Researcher: The target is holo-[acyl-carrier-protein] synthase from Leifsonia xyli subsp. xyli.

Target sequence: MIAGIGVDVVDLARFGRSLARTPALRDRLFTEAERGLPVHSLAARFAAKEALIKALGGSEGVRWHDLEIVSDEERNPAFVLRNVVERQALERGIAHIHVSMSHDAGIATAFVVLERDS

Starting minibinder: MDAKELLEDLIRFVEENRDDPEAVQKAVLEFARAVVVNSDEEDIKVEGEGSPGSIVHAERDNGSDTYSIFVRVGSDLDLFTVPAADLRKR

A model of the two together, with the target as the first chain:
Amino acid sequence: MIAGIGVDVVDLARFGRSLARTPALRDRLFTEAERGLPVHSLAARFAAKEALIKALGGSEGVRWHDLEIVSDEERNPAFVLRNVVERQALERGIAHIHVSMSHDAGIATAFVVLERDS
Amino acid sequence: MDAKELLEDLIRFVEENRDDPEAVQKAVLEFARAVVVNSDEEDIKVEGEGSPGSIVHAERDNGSDTYSIFVRVGSDLDLFTVPAADLRKR
């Protein structure tokens, strides 16, 4: 059963200028494992984190570093959740988190679906 | 005024005053104080989505007595760091 859906869109040039203007943003928004990625990949990951927050219905107690996107064995993106957000997902019975990211035409976008087993 | 109305006012102020970073920083601090008074502990509320997709997110910094406040207006993103003590002032 679908428990939540979120989508977000990020303009690549505007996002890149924000990171350039405020270098600390890269460190604050992204884990050490994520930070070395190109700006278009970072923009997509930011969109994915925002989409997840929308799918959860809010961001209370959620920290950026607790939302990490990794590549699975097939090179598909997947969330690793930690701390408060991990607990919130478990308490809601969320069994699967699906994420898709893309960038083209100056835009990064991400789509998140939360799935319960009942 | 609830936190959602305060957020919408903040976003409007930021859009109108982009060329005055000192005024924006003051407005962000005033918003953060209002949110802390209503939420008084580790529960940091981020409310409101504007068109196109505006949001504020706040979190307590690890290893420091500060908060980081992320302000998004469309695809523009700003970060403000404030001492936690400044948020508890009345």

All structures and binding outcomes here are computed predictions, not measurements.

The first trial makes the binder swaps E59S+F70I+V73L+L77F. What do the original residues touch, and what happens?

Modeller: E59 meets target R63 and W64, V73 bonds through its backbone to target R14, and F70 and L77 cover a hydrophobic patch around target L25 and L29. The variant ranks far worse and has no reliable pose, so no single swap can be blamed. The starting design remains the template, the best so far, on which each trial builds.

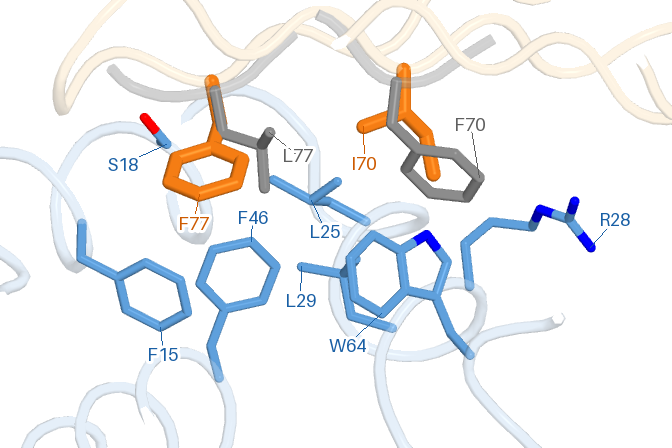
Binder L77F+F70I near target L25, L29, F46 and W64, with old side chains gray, new ones orange and target residues blue. Throughout, dashed lines are the polar contacts of just the one model drawn; the text counts only contacts that most of the models share.

Researcher: Binder L79 rests against target A24, L25 and R28. What does L79D do?

Modeller: It is predicted to destabilize the complex greatly, leaving the pose uncertain. Even with an arginine nearby, this spot probably needs nonpolar bulk, and stripping water from a carboxylate is costly.

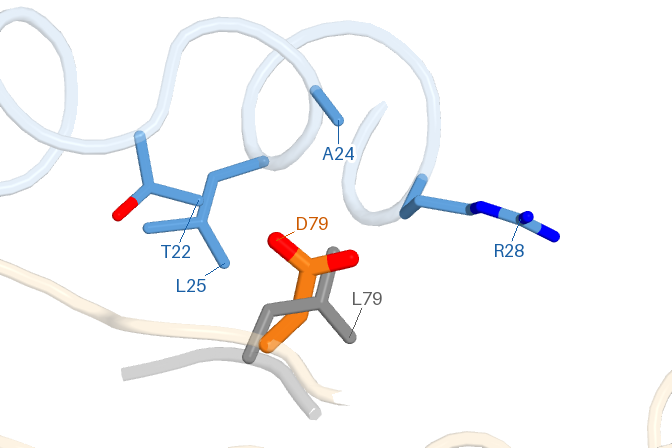
Binder L79D, overlaid on the earlier pose, near target A24, L25 and R28.

Researcher: Binder E59 lies along target R63 and hydrogen-bonds to the backbone of target W64. How about E59D?

Modeller: The modelled interaction gets much weaker, and no clear placement emerges. Aspartate keeps the charge but is one carbon shorter, which suggests that reach matters.

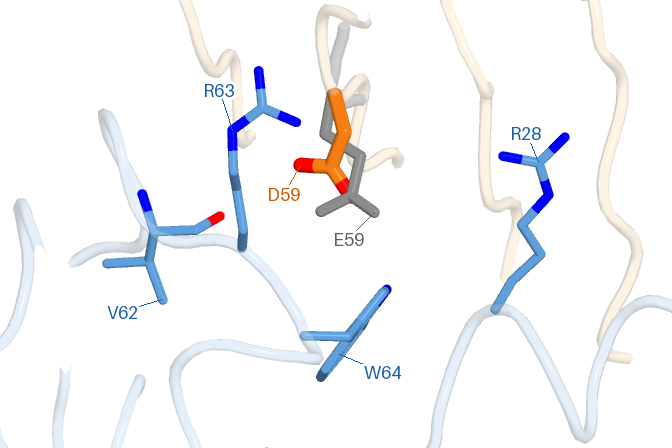
Binder E59D, overlaid on the earlier pose, near target R63 and W64.

Researcher: And E59S alone, at that same contact?

Modeller: It also ranks far worse, without a dependable pose. Serine is short too, which fits the reach explanation. This swap could by itself account for the first trial's drop.

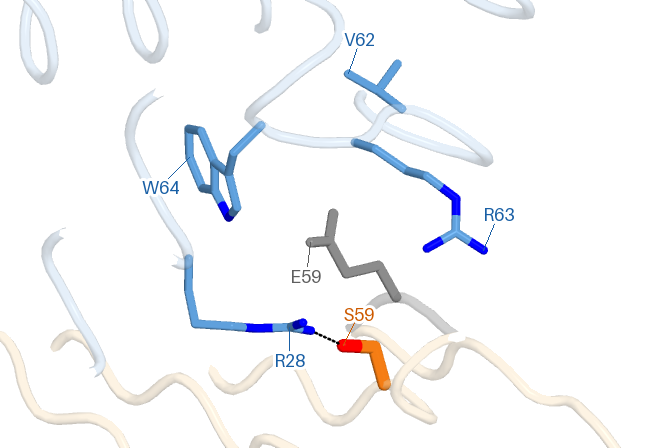
Binder E59S beside target V62, R63 and W64.

Researcher: Next is E49D+E59D+F70I+L77A. Binder E49 has no lasting contact, E59 reaches target W64, and F70 and L77 cover the hydrophobic patch.

Modeller: It underperforms badly in silico and cannot be placed reliably. E59D is already damaging alone, so this says little about the others.

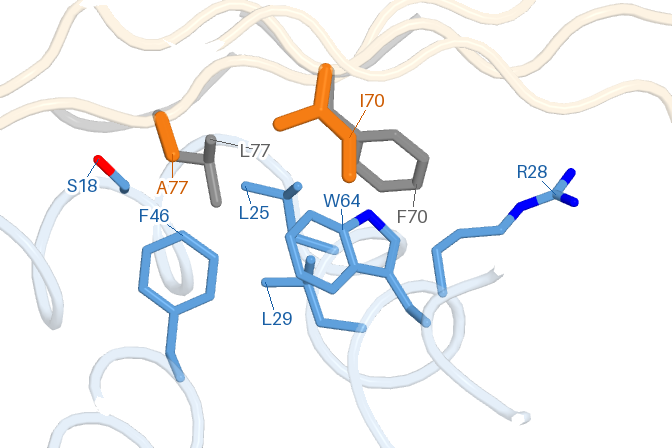
Binder L77A+F70I, overlaid on the earlier pose, near target L25, L29 and F46.

Researcher: What about F70N? The binder's ring sits among target L25, R28, L29 and W64.

Modeller: That is expected to be a much weaker binder, with its pose unresolved. A small polar amide probably cannot replace a broad ring against leucine and tryptophan.

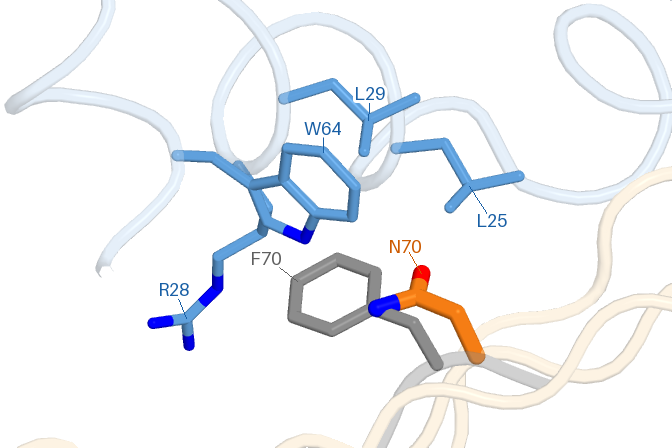
Binder F70N, overlaid on the earlier pose, near target L25, R28, L29 and W64.

Researcher: Binder I55, on the second strand, only grazes target E50. What comes of I55N?

Modeller: The modelled interaction gets stronger, and this becomes the template. N55 hydrogen-bonds to target E50, likely giving that carboxylate a partner that isoleucine cannot provide.

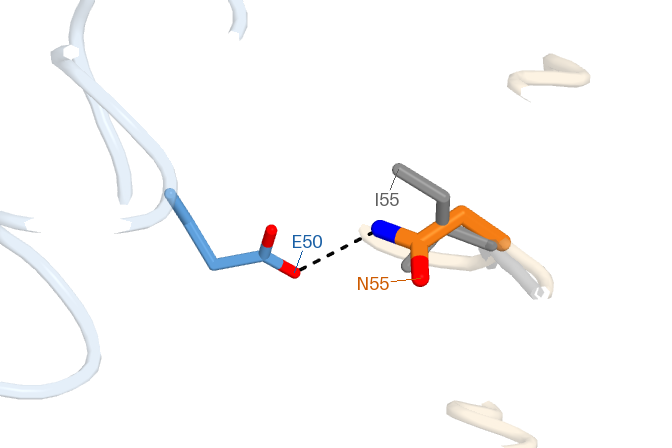
Binder I55N beside target E50.

Researcher: Then N55F replaces the asparagine bonded to target E50.

Modeller: It ranks about the same, so N55 stays. The ring lies against target F46, E50 and W64, and binder L77 gains target F15. However, binder H57 and E59 lose their hydrogen bonds to the target backbone, and binder R72 sits near the like-charged target K54. New packing may offset those polar costs.

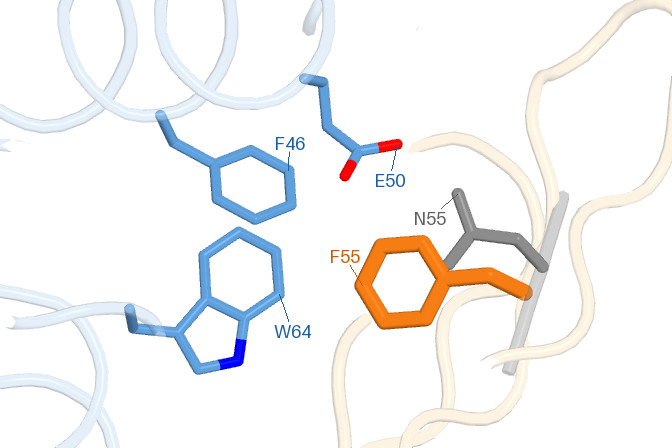
Binder N55F among target F46, E50 and W64.

Researcher: How does R18E+D61W+R72N+D76Q fare? Binder R18 is near target R21. The others form salt bridges: D61 to target R28, R72 to target D8 and E50, and D76 to target R14.

Modeller: It ranks far worse, with no trustworthy pose. Removing those bridges plausibly outweighs any relief of repulsion at position 18, though the effects cannot be separated.

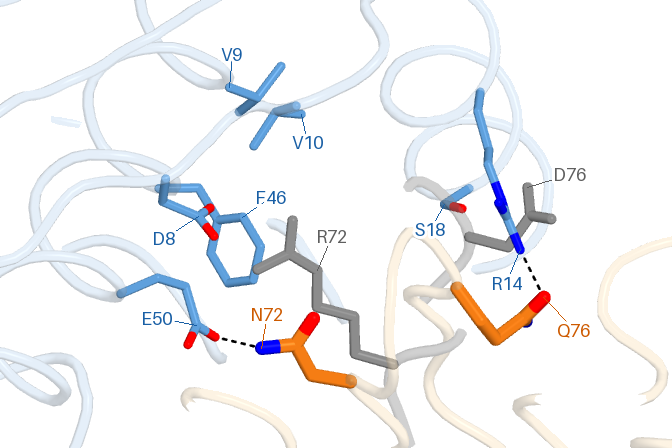
Binder R72N+D76Q near target D8, R14 and E50.

Researcher: Binder L77 contacts target L25, L29 and F46, while its backbone bonds to target S18 and R21. What about L77I?

Modeller: The predicted interaction is essentially unchanged, and the template keeps leucine. Isoleucine retains the backbone bonds and trades target L29 for F15, so the patch seems to accept either shape.

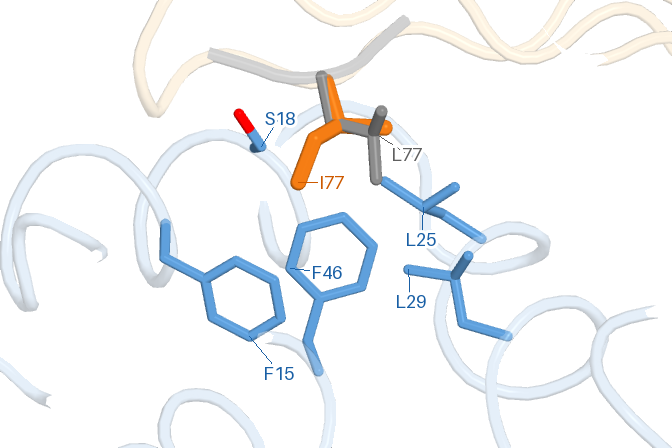
Binder L77I among target F15, L25, L29 and F46.

Researcher: Now D9R+K45E+N55L+D78M. Binder D9 has no steady partner, K45 brushes target E60, N55 bonds to target E50, and D78 pairs with target R21.

Modeller: The set is predicted to destabilize the complex severely, and its contacts are uncertain. Lost polar pairings and a new negative charge near target acids may all contribute.

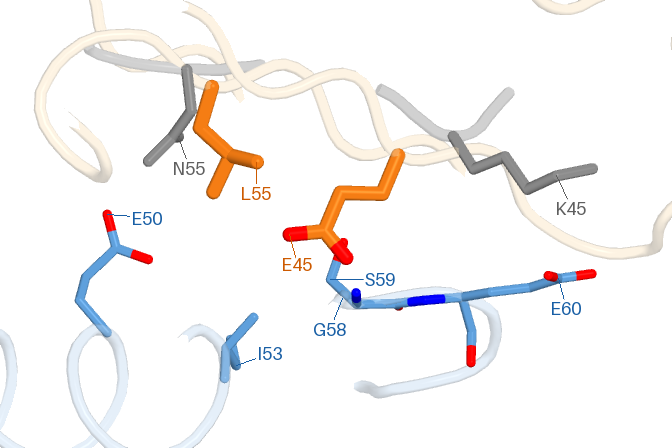
Binder K45E+N55L, overlaid on the earlier pose, near target E50, I53 and E60.

Researcher: Binder R72 bridges target D8 and E50, bonds to target V9's backbone and leans on target F46. What does R72H give?

Modeller: A large drop in the predicted ranking. Histidine still touches target F46 and hydrogen-bonds to E50, but the salt bridges and backbone bond disappear, and binder S75 loses target V10. This acidic site apparently needs arginine's length and positive charge.

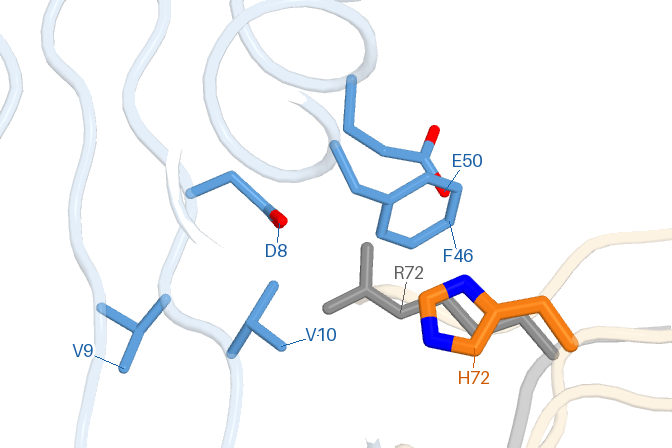
Binder R72H near target D8, V9, F46 and E50.

Researcher: Binder D43, on the first strand, has no consistent target contact. And D43V?

Modeller: It outperforms the template by a wide margin in silico and replaces it. Valine settles against target G61 and R63, and binder E42 gains a salt bridge to that arginine, although binder H57 loses its bond to target V62 and binder R72 its packing on target E50. A nonpolar, strand-favoring residue probably helps this edge close against the target loop.

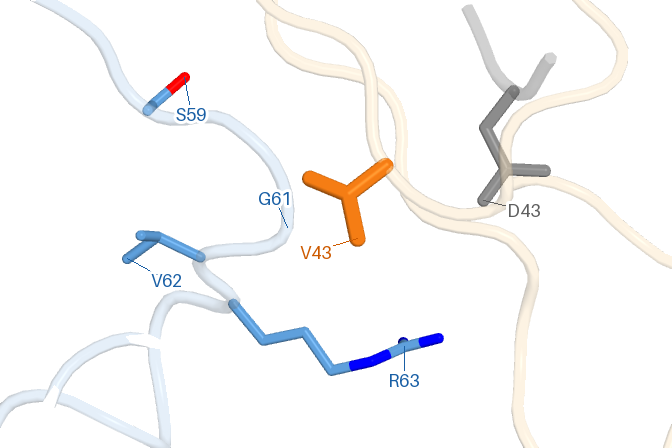
Binder D43V near target G61 and R63, with the old binder overlaid on the new pose.

Researcher: Consider F70R+V73E+G74Q+L79F. Binder F70 and L79 both contact target L25 and R28, V73's backbone bonds to target R14, and G74 skims that residue.

Modeller: The modelled interaction gets far weaker, with no convincing pose. Putting a charge into the hydrophobic patch at position 70 is a plausible cause, consistent with F70N, but it is not isolated here.

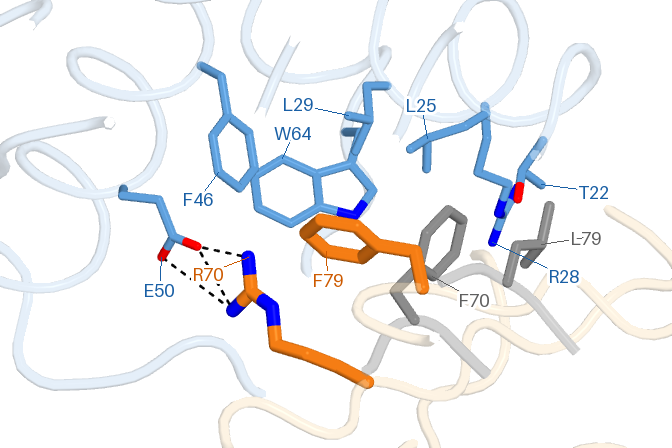
Binder L79F+F70R near target L25, R28, L29 and W64.

Researcher: What of D2S+K45R+L77I+T81I? Binder D2 and T81 lack steady contacts, L77 is in the hydrophobic patch, and K45 now bridges to target E50 and touches target I53 and S59.

Modeller: It ranks better, and all four swaps carry forward. R45 keeps target E50 and I53, I77 trades target L29 for F15, I81 just reaches target R28, and S2 stays unengaged. Binder R72 also regains its packing on target E50. L77I alone was neutral earlier, so the gain may come from the others or the combination.

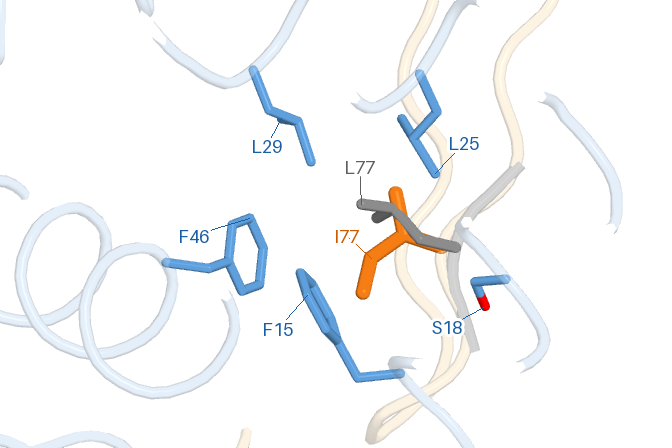
Binder L77I near target F15, S18, L25 and F46.

Researcher: Binder S54 makes no regular contact with the target. What happens with S54N?

Modeller: It performs on a par with the template in silico and is not kept. Asparagine finds no partner either, though binder R45 picks up target S59.

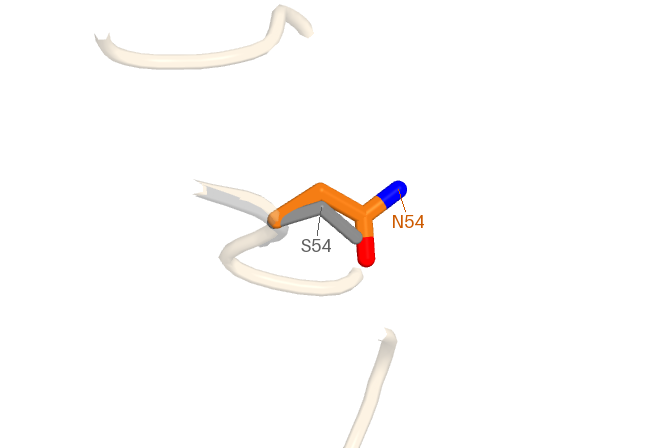
Binder S54N, with no target residue close enough to draw.

Researcher: Next, Q25K+E42D+A58I+D86E. Of these binder residues, only E42 steadily engages the target, through its salt bridge to R63.

Modeller: This is expected to be a stronger binder and becomes the template. D42 now hardly reaches target R63 and the rest gain no lasting contacts, so the contacts do not explain the improvement.

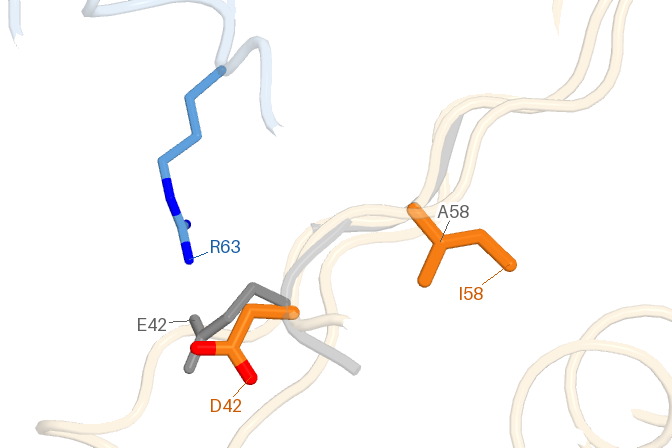
Binder E42D+A58I with target R63.

Researcher: Binder G74 sits in a loop, lightly touching target R14. How about G74W?

Modeller: The ranking hardly moves, so glycine stays. Tryptophan also only skims target R14, while binder V73 loses its bond to that residue and binder I81 loses target R28. The added bulk seems to find nothing to fill.

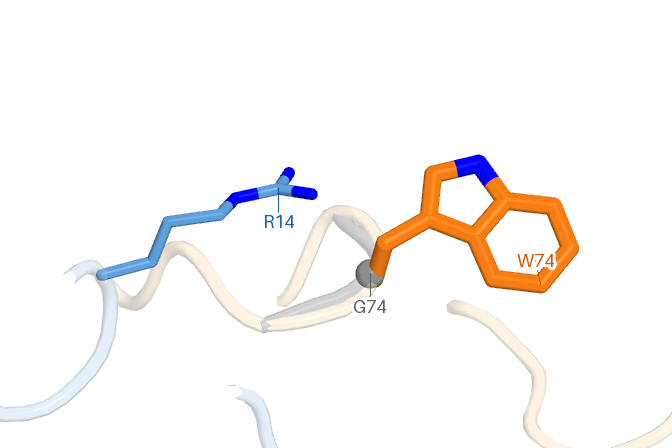
Binder G74W beside target R14.

Researcher: Binder E41 lies near the similarly charged target E60. What does E41N do?

Modeller: The modelled interaction stays about as strong, and the swap is not adopted. Asparagine removes the charge and makes only glancing contact, suggesting that this repulsion costs little.

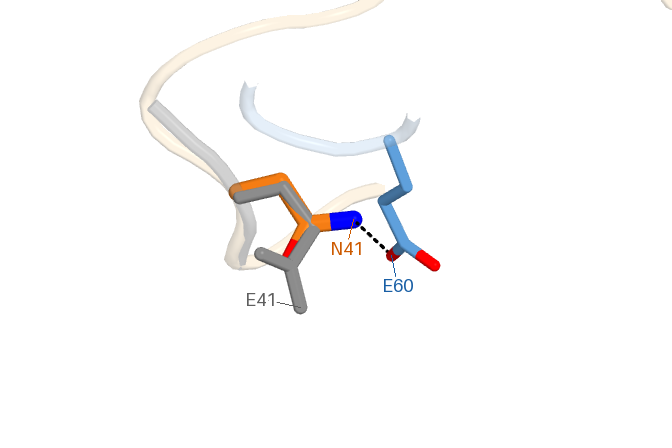
Binder E41N beside target E60.

Researcher: Which design is best overall?

Modeller: The one carrying I55N, D43V, D2S+K45R+L77I+T81I and Q25K+E42D+A58I+D86E. It ranks far better than the start, and its interface is predicted with confidence.

Final sequence: MSAKELLEDLIRFVEENRDDPEAVKKAVLEFARAVVVNSDEDVIRVEGEGSPGSNVHIERDNGSDTYSIFVRVGSDIDLFIVPAAELRKR

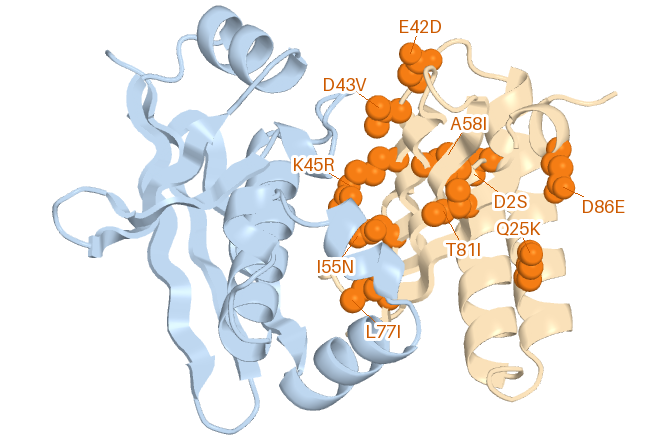
The final complex, with the target pale blue, the binder pale orange and side chains that differ from the start as orange spheres.

Researcher: What does this target want from a binder?

Modeller: The predictions favor a nonpolar center over target L25 and its neighbors: phenylalanine at binder position 70, leucine or isoleucine at 77, and leucine at 79. Beside it, they favor long charged side chains, with binder R72 reaching target D8 and E50, and binder E59 reaching target R63 and the W64 backbone.

The gains traceable to single swaps are valine at 43, against target G61 and R63, and asparagine at 55, bonding to target E50, where phenylalanine does about as well. The best model also pairs binder R45, D76 and D78 with target E50, R14 and R21 respectively, though none is tested alone.

The predictions argue against small polar or charged residues at binder positions 70 and 79, shorter side chains at 59, and giving up arginine at 72.